The target is a response regulatory domain-containing protein from Hyphomicrobiales: MNSDQPQQPMKILLVDDDPAEHLLLRRTLDKVDGPPLELDYVADIASAVESVKAGGIDIVFLDNRLVPNNDFRETAPQLREAGFIGPIGIISSDISGSYFQEFPEFGVDFRIGKSEIDRTTISFIIAEYTRNQLSDNCAEDFS

The starting binder is a nanobody, numbered sequentially along its chain: DVQLQASGGGSVQAGGSLRLSCVASQNLSDSNAMGWYRQVPGSQRERVALIFRSLEIYAGSVEGRFTISRDNAKNSIYLQMNNLKPEDSAVYYCRAEADRDYWGQGTQVTVSS

Structure prediction before any mutation:
């Protein structure tokens, strides 16, 4: 390894009942420079719970509207109850609803609008959470 | 060079609120990550909140109580701090990521029980 990066690929789990979103995210991840990124995809929360229990997932991108669930307040806690300790991000077409301010109470770490999922935003998220995984909360070096 | 000017600190009792402001000397866009960090003497500076486009990231210790926001017309970010606790006492620094990282001089927040 001639770059100073983690040796193992970061694995992202996308939880979204629209398979077109899987294809779009795969294409976006292919454009991201830096450490290798693997993408797993499931269409419902029950499958996501099984995936996190199996281990090896570093970040979950969780669609806000997963039928039959109402929103992240019903789904994100299931991932935490399954033992997932990594970051959970809520993806939604519209993040302006006031209930999104409650996201930390349900174990969610960030929110992102679907229209903002591109190479740059994904690179920023990966960098911030790779940095956090490698440090003991050394915030001074996040420059 | 970008200069950052942080303000809004002060002393409040536990349960109180403060609003921090940080003004950048140059136009910054949503493509420039900005955020708030805090430091107590003898400790390393820790991330409190970041904003990048619509993405907001919070430290677990402040989630649900603090809100970061951005006003691009004023080249400013804000940190609304509600339900303050004594452990929130620190010097708060704003940061902007542009061609390199820029830091403000800090503003003191003191929360008494």
């Amino acid at each position: 390894m001639n770059s100073d990066q983690p040796q193992q690929p970061m694995k992202i789990l996308l939880v979204d009942d629209d398979p077109a979103e899987h294809l779009l995210l795969r294409r976006t991840l292919d454009k991201v420079d830096g450490p290798p990124l693997e993408l797993d995809y499931v269409a419902d929360i029950a499958s996501a719970v099984e995936s996190v229990k199996a281990g090896g997932i570093d970040i979950v991108f969780l669609d806000n509207r997963l039928v039959p669930n109402n929103d992240f307040r019903e789904t994100a806690p299931q991932l935490r109850e399954a033992g997932f300790i990594g970051p959970i991000g809520i993806i939604s077409s519209d993040i302006s609803g006031s209930y999104f301010q409650e996201f930390p109470e349900f174990g969610v770490d960030f929110r992102i609008g679907k229209s903002e999922i591109d190479r740059t935003t994904i690179s920023f998220i990966i960098a911030e959470y790779t940095r956090n995984q490698l440090s003991d909360n050394c915030a001074e070096d996040f420059s | 060079d970008v200069q950052l000017q942080a303000s809004g600190g002060g002393s409040v009792q536990a349960g109180g609120s403060l609003r921090l402001s940080c003004v950048a000397s140059q136009n910054l866009s949503d493509s420039n990550a900005m955020g708030w960090y805090r430091q107590v003497p003898g400790s390393q500076r820790e991330r409190v909140a970041l904003i990048f486009r619509s993405l907001e990231i919070y430290a677990g210790s402040v989630e649900g109580r603090f809100t970061i926001s951005r006003d691009n017309a004023k080249n400013s970010i804000y940190l609304q701090m509600n339900n303050l606790k004594p452990e929130d006492s620190a010097v708060y620094y704003c940061r902007a990521e542009a061609d390199r990282d820029y830091w403000g001089q800090g503003t003191q927040v003191t929360v008494s029980s």

None of these binders has been made or tested, so all structures and effects on binding are predictions.

Mutant 1 carries F52Y, I57D and D101G. In the binder's CDR2, F52 rests on target T120, T121 and F124, and I57 on target E128; D101 in CDR3 has no lasting contact. Are these changes predicted to help or harm binding?

Result: They harm it greatly in the prediction, and the starting design stays. The mutant has no reliable placement on the target. An aspartate beside the acidic target E128 may be repelled, but the three changes cannot be separated.

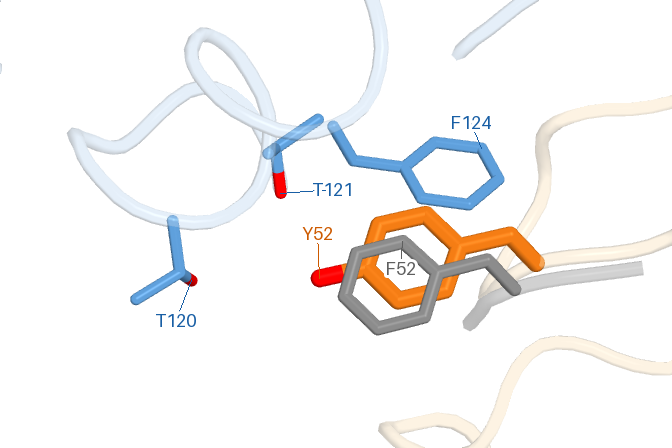
F52Y is shown with target T120, T121 and F124, with the old side chain gray, the new one orange and target residues blue. In every panel, a dashed line is a polar contact in that particular model; the description keeps to bonds found in a majority of the models.

Mutant 2 carries S54G and L55Q in CDR2. S54 hydrogen-bonds to target E116, while L55 lies against target F110, F124 and I125. Do the changes compromise predicted recognition of the target?

Result: Yes, severely, and both are dropped. No convincing complex forms in the model. Glycine removes a hydrogen-bonding hydroxyl and glutamine brings a polar amide to a hydrophobic patch, so either could be responsible.

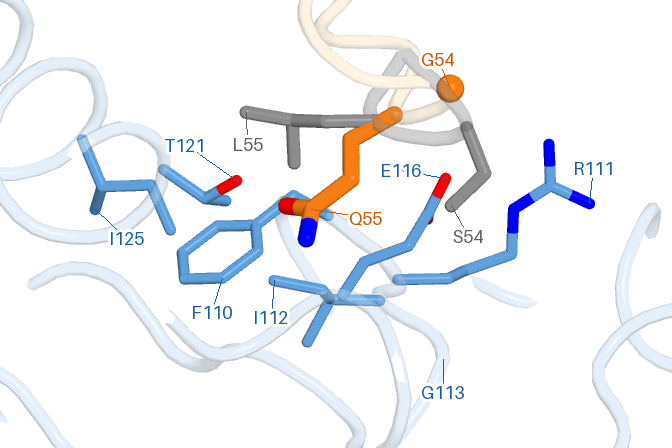
L55Q and S54G are overlaid on the earlier complex, with target F110, E116 and I125 among the residues drawn.

Mutant 3 carries E97Y and D101V in CDR3. E97 only grazes target F124, and D101 has no regular partner. What is the likely effect?

Result: A predicted gain in binding, and this becomes the best design so far. Neither new residue holds a steady contact. Elsewhere, binder I57 reaches target Y129 and binder Y58 forms a backbone hydrogen bond with target D109, while binder F52 loses target T121. Removing negative charge may suit this acidic target, though the contacts offer no direct explanation.

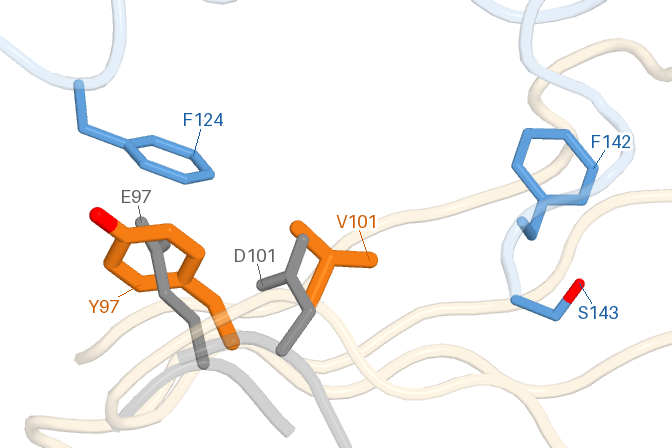
D101V and E97Y are shown with target F124, F142 and S143.

Mutant 4 adds A33V to the best design so far. A33, in CDR1, sits against target F124. What would you expect if this mutant were tested against the target?

Result: Expect much weaker binding, so alanine stays. The model finds no dependable binding position. Valine branches right next to the backbone, a shape that may fit poorly beside the target's aromatic ring.

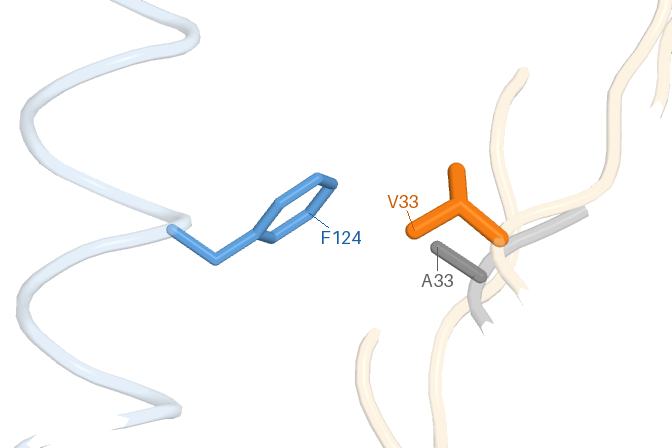
A33V is shown with target F124.

Mutant 5 carries L55Y. In the best design so far, L55 nestles among target F110, I112, F124 and I125. Is predicted binding lower or higher after the change?

Result: Far lower, and leucine is kept. The mutant cannot be placed with confidence. The site is probably a snug hydrophobic pocket with little room for a rigid ring and its hydroxyl.

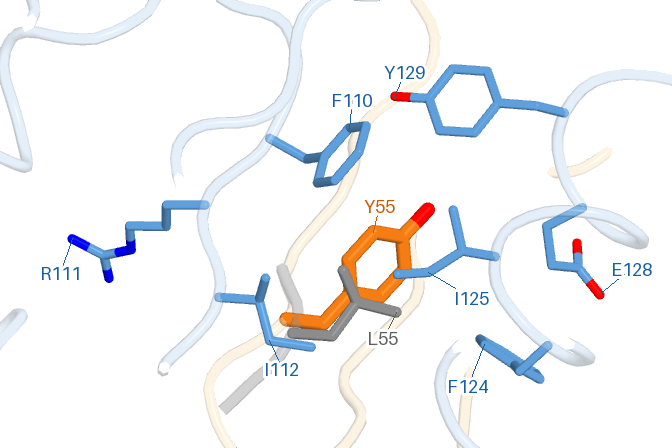
L55Y is shown with nearby target residues, including F110, I112, F124 and I125.

Mutant 6 carries I57M. Here I57, in CDR2, touches target F110 and Y129. In short, what is the expected effect on binding?

Result: It is expected to enhance binding greatly, and the mutant becomes the best design so far. M57 keeps those partners and also reaches target F124, I125 and E128, while binder F52 regains target T121. Methionine's long, flexible side chain probably follows this largely hydrophobic surface farther than isoleucine can.

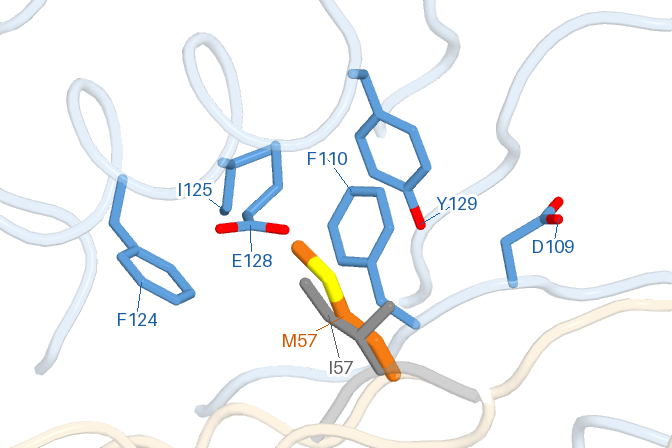
I57M is shown with nearby target residues, including F110, F124, I125, E128 and Y129.

Mutant 7 carries L55I and D99Q. L55 occupies the pocket of target F110, I112, F124 and I125, whereas D99 in CDR3 has no stable contact. Does the pair help or harm predicted binding?

Result: It does great harm, and neither change is kept. No trustworthy complex emerges. Isoleucine is as large and hydrophobic as leucine but branches earlier, so the pocket may select for shape. An effect of D99Q cannot be excluded.

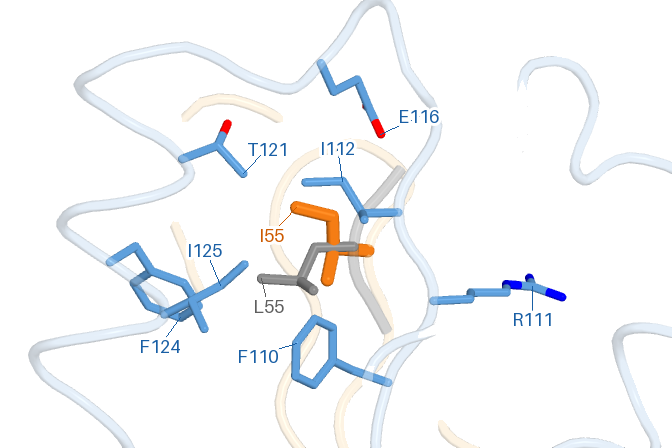
L55I is shown with nearby target residues, including F110, I112, F124 and I125.

Mutant 8 carries F52T and S54G. F52 covers target T120, T121 and F124, and S54 hydrogen-bonds to target E116 and the backbone of target G113. Is recognition compromised in the model?

Result: Yes, badly, so the best design so far stands. The binder has no well-defined position. Losing both a broad aromatic surface and the serine hydroxyl probably undermines CDR2, although each change's share is unknown.

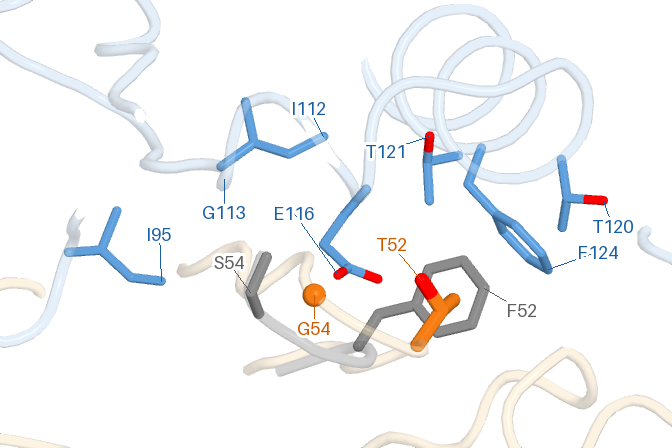
S54G and F52T are shown with nearby target residues, including G113, E116, T120, T121 and F124.

Mutant 9 carries N32W and L50Y. N32 in CDR1 makes no lasting contact, and L50 in CDR2 leans on target F124 and E128. What is the likely effect of these aromatic residues?

Result: A large predicted loss in binding, and both are discarded. The binder shifts, W32 finds no steady partner, and Y50 retains only target F124. Binder Y97 also loses a hydrogen bond to target E128 that it makes in the best design so far. Tyrosine may crowd this area, though the tryptophan could contribute.

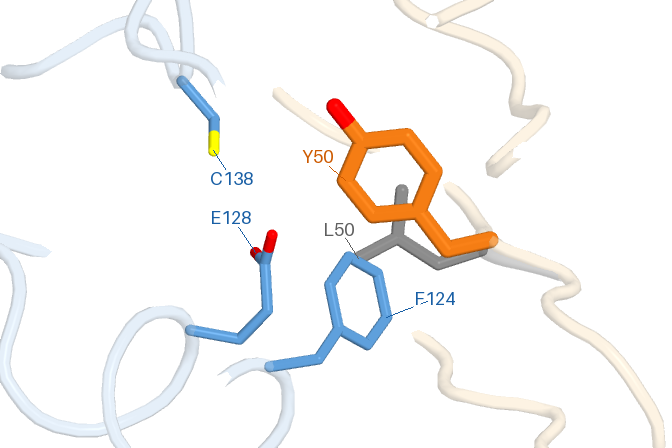
L50Y is shown with target F124, E128 and C138.

Mutant 10 carries N32P and E56L. N32 has no regular partner. E56, in CDR2, lies against target F103 and R111, forming both a salt bridge and a backbone hydrogen bond with the arginine. What would you expect against the target?

Result: Expect stronger binding; this is now the best design so far. L56 gives up the salt bridge but preserves the packing and backbone bond. P32 brushes target F142 and S143, and the backbone of binder S54 gains a hydrogen bond to target R111. Leucine may suit the phenyl ring and the arginine's hydrocarbon stem, but neither change is tried alone.

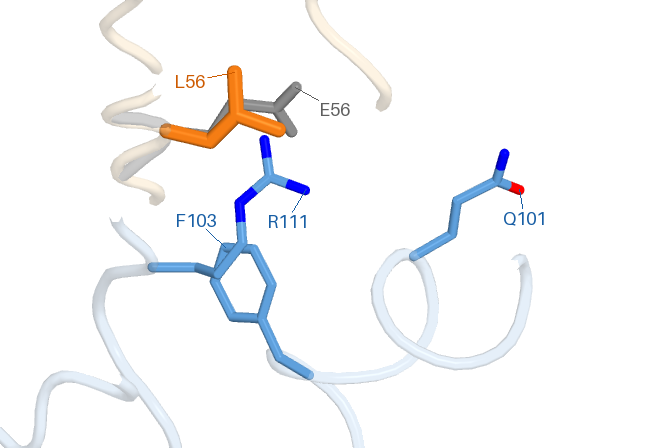
E56L is shown with target Q101, F103 and R111.

Mutant 11 carries S29H, S54D and L55D. S29 in CDR1 hydrogen-bonds to target S143, S54 does so to target R111, G113 and E116, and L55 fills its hydrophobic pocket. Is modelled binding lower or higher afterward?

Result: Much lower, and all three are dropped. The binder sits differently, with H29 and D54 lacking steady contacts. D55 lies outside the pocket, touching target F103 and forming a salt bridge with target R111. Aspartates probably suit neither the pocket nor the neighborhood of the acidic target E116.

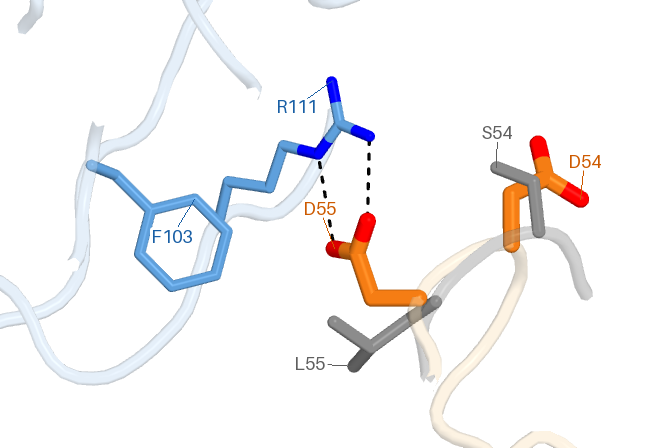
L55D and S54D are shown with target F103 and R111, with the earlier binder superimposed.

Mutant 12 carries L55S alone, replacing the leucine that contacts target F110, I112, F124 and I125. Briefly, what effect on binding is expected?

Result: It is expected to diminish binding sharply, so L55 stays. The binder shifts, and S55 hydrogen-bonds to target R111 instead of filling the pocket. Binder P32 gains target T120 and F124, but binder L50 loses target E128 and binder F52 loses target T120. Leucine's hydrophobic fit appears to hold the loop in place.

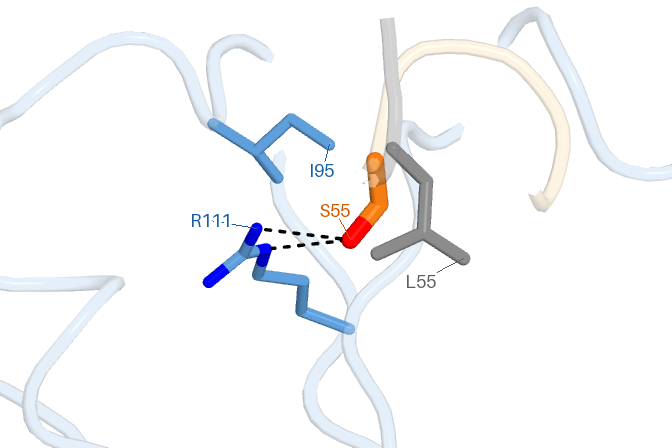
L55S is shown with target I95 and R111, with the earlier binder superimposed.

Mutant 13 carries A33P and V101I. A33 touches target F124 and shares a backbone hydrogen bond with target F142, while V101 just grazes target D136. Are the changes predicted to help or harm binding?

Result: Neither, really, and they are not adopted here. P33 still meets target F124, but the backbone bond disappears, consistent with proline's lack of an amide hydrogen. I101 only skims target E140, so it seems to add little.

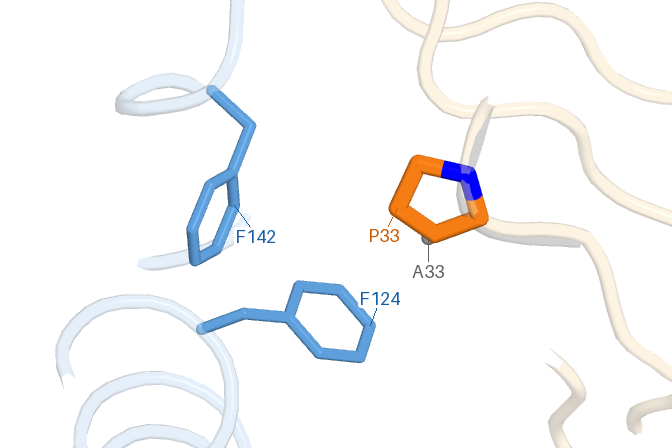
A33P is shown with target F124 and F142.

Mutant 14 carries L50P, L55A and L56I in CDR2. L50 contacts target F124 and E128, L55 sits in its pocket, and L56 lies along target F103 and R111. Does predicted recognition suffer?

Result: Yes, and the best design so far is unchanged. P50 and I56 keep their predecessors' partners, but A55 reaches only target I112. Binder R47, in the framework, loses its salt bridge to target E128. An underfilled pocket is a plausible cause, though the other changes may matter too.

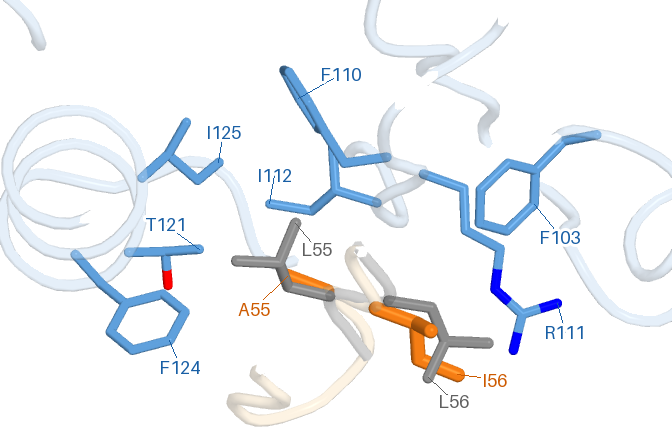
L55A and L56I are shown with nearby target residues, including F103, F110, R111, I112 and F124.

Mutant 15 carries A33R and L50I. Both original residues touch target F124; A33 also bonds to the backbone of target F142, and L50 meets target E128. What is the likely effect?

Result: A large loss in predicted binding, so neither is kept. R33 touches target F124 and S143 but lacks the backbone bond, and I50 loses target E128. Binder M57 loses target I125, and binder Y97 loses target F124 and its hydrogen bond to target E128. The new shapes may together disturb the packing around target F124.

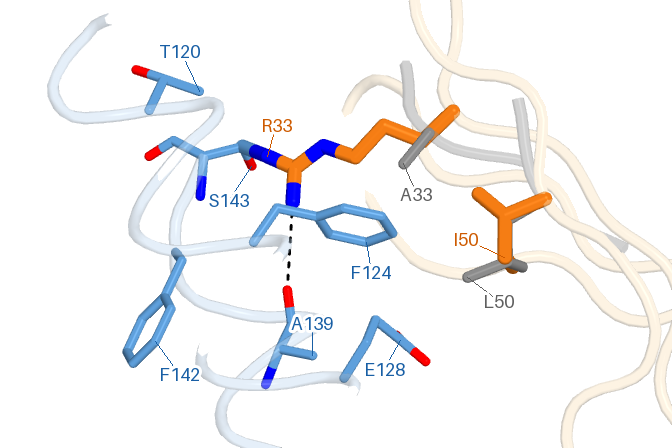
A33R and L50I are shown with nearby target residues, including F124, E128, F142 and S143.

Mutant 16 carries A33P alone, replacing the alanine that meets target F124 and the backbone of target F142. What would you expect this time?

Result: Expect roughly unchanged binding, and alanine remains for now. P33 again holds target F124 without the backbone bond. Since proline is tolerated where valine was not, shape or backbone geometry probably matters more here than size alone.

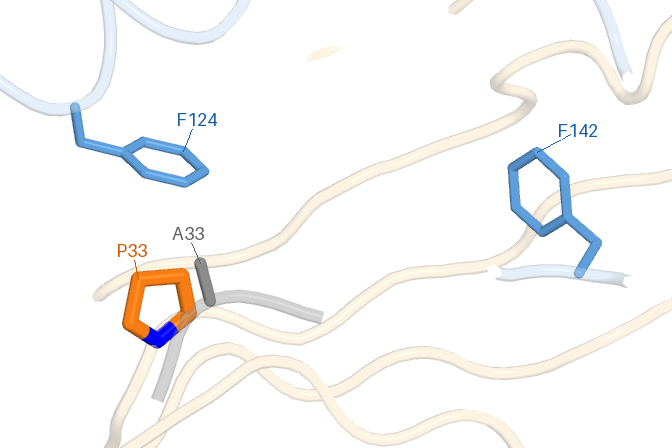
A33P is shown beside target F124 and F142.

Mutant 17 carries D30I and S54K. D30 in CDR1 lightly brushes target S143, and S54 hydrogen-bonds to target R111, G113 and E116. Is predicted binding lower or higher?

Result: Lower, and both changes are dropped. I30 has no lasting contact. K54 rests on target I95 and E116 and keeps its backbone bond to target R111, but the hydrogen bonds to target G113 and E116 vanish. Serine's short reach may matter more than an opposite charge, although D30I could share the blame.

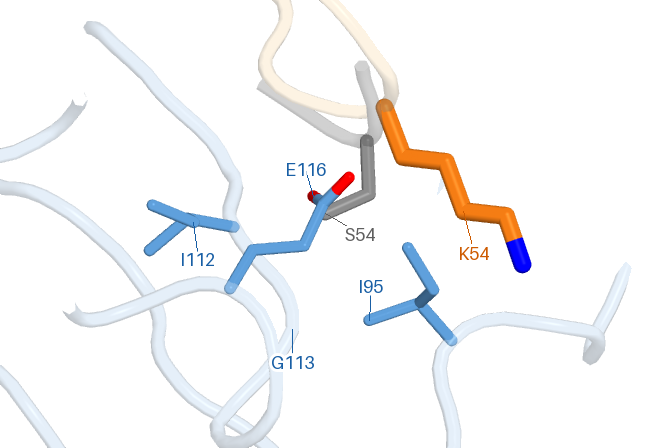
S54K is shown with target I95, I112, G113 and E116.

Mutant 18 carries P32N, A33P and V101I. P32 skims target F142 and S143, A33 meets target F124 and the backbone of target F142, and V101 grazes target D136. What is the expected effect on binding?

Result: The changes are expected to enhance binding, and all are kept. N32 hydrogen-bonds to the backbone of target F142, P33 rests on target F124 and F142, and I101 lies against target D136 and C138. Binder A98 gains a backbone bond with target F142. Mutant 13 differs only at position 32, so restoring asparagine makes the difference in this setting, probably by helping to secure the target's C-terminal tail.

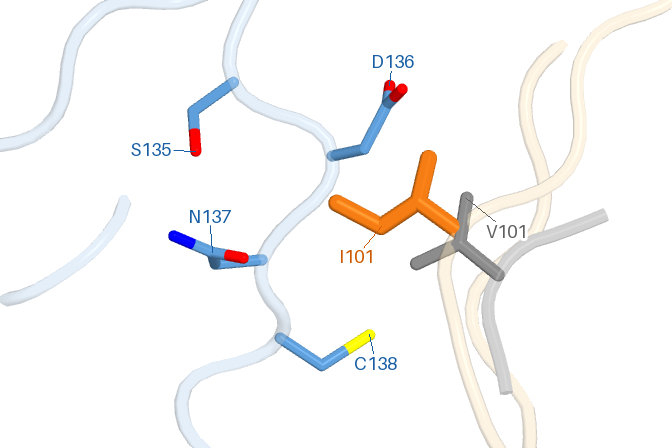
V101I is shown with target S135, D136, N137 and C138.

Mutant 18 is the best design overall, with a confidently modelled interface and far better predicted binding than the start. It differs from the start by A33P, E56L, I57M, E97Y and D101I: DVQLQASGGGSVQAGGSLRLSCVASQNLSDSNPMGWYRQVPGSQRERVALIFRSLLMYAGSVEGRFTISRDNAKNSIYLQMNNLKPEDSAVYYCRAYADRIYWGQGTQVTVSS

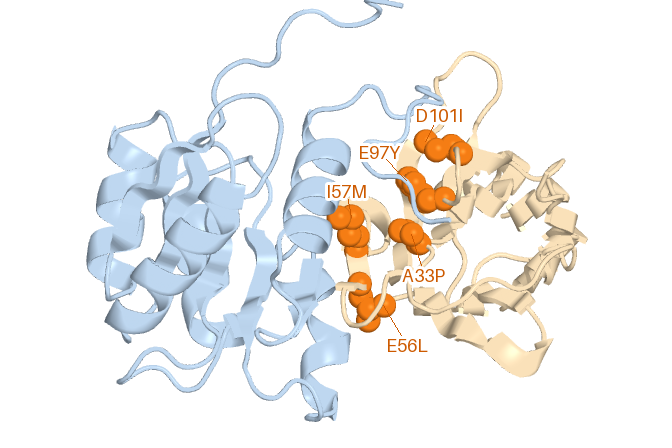
The final complex is shown with the target pale blue, the binder pale orange and the side chains that differ from the start as orange spheres.

The predictions favor a binder whose CDR2 closely fits the hydrophobic surface of target F110, I112, F124, I125 and Y129. Leucine is preferred at binder position 55, since every mutant replacing it fares worse. Flexible methionine at 57 gives the clearest gain from a single change. Around these, the best design keeps L50 and F52 against target F124, a small hydrogen-bonding S54 by target G113 and E116, and backbone bonds from L56 and Y58 to target R111 and D109. The salt bridge from binder position 56 appears dispensable.

Outside CDR2, the predictions favor alanine or proline at binder position 33, with asparagine at 32 alongside the proline, and uncharged CDR3 residues such as Y97 and I101 toward the target's acidic tail. They argue against valine at 33 and against polar, undersized or bulky residues at 55. Replacing L50, F52 or S54 also looks risky, though that evidence comes only from combined changes.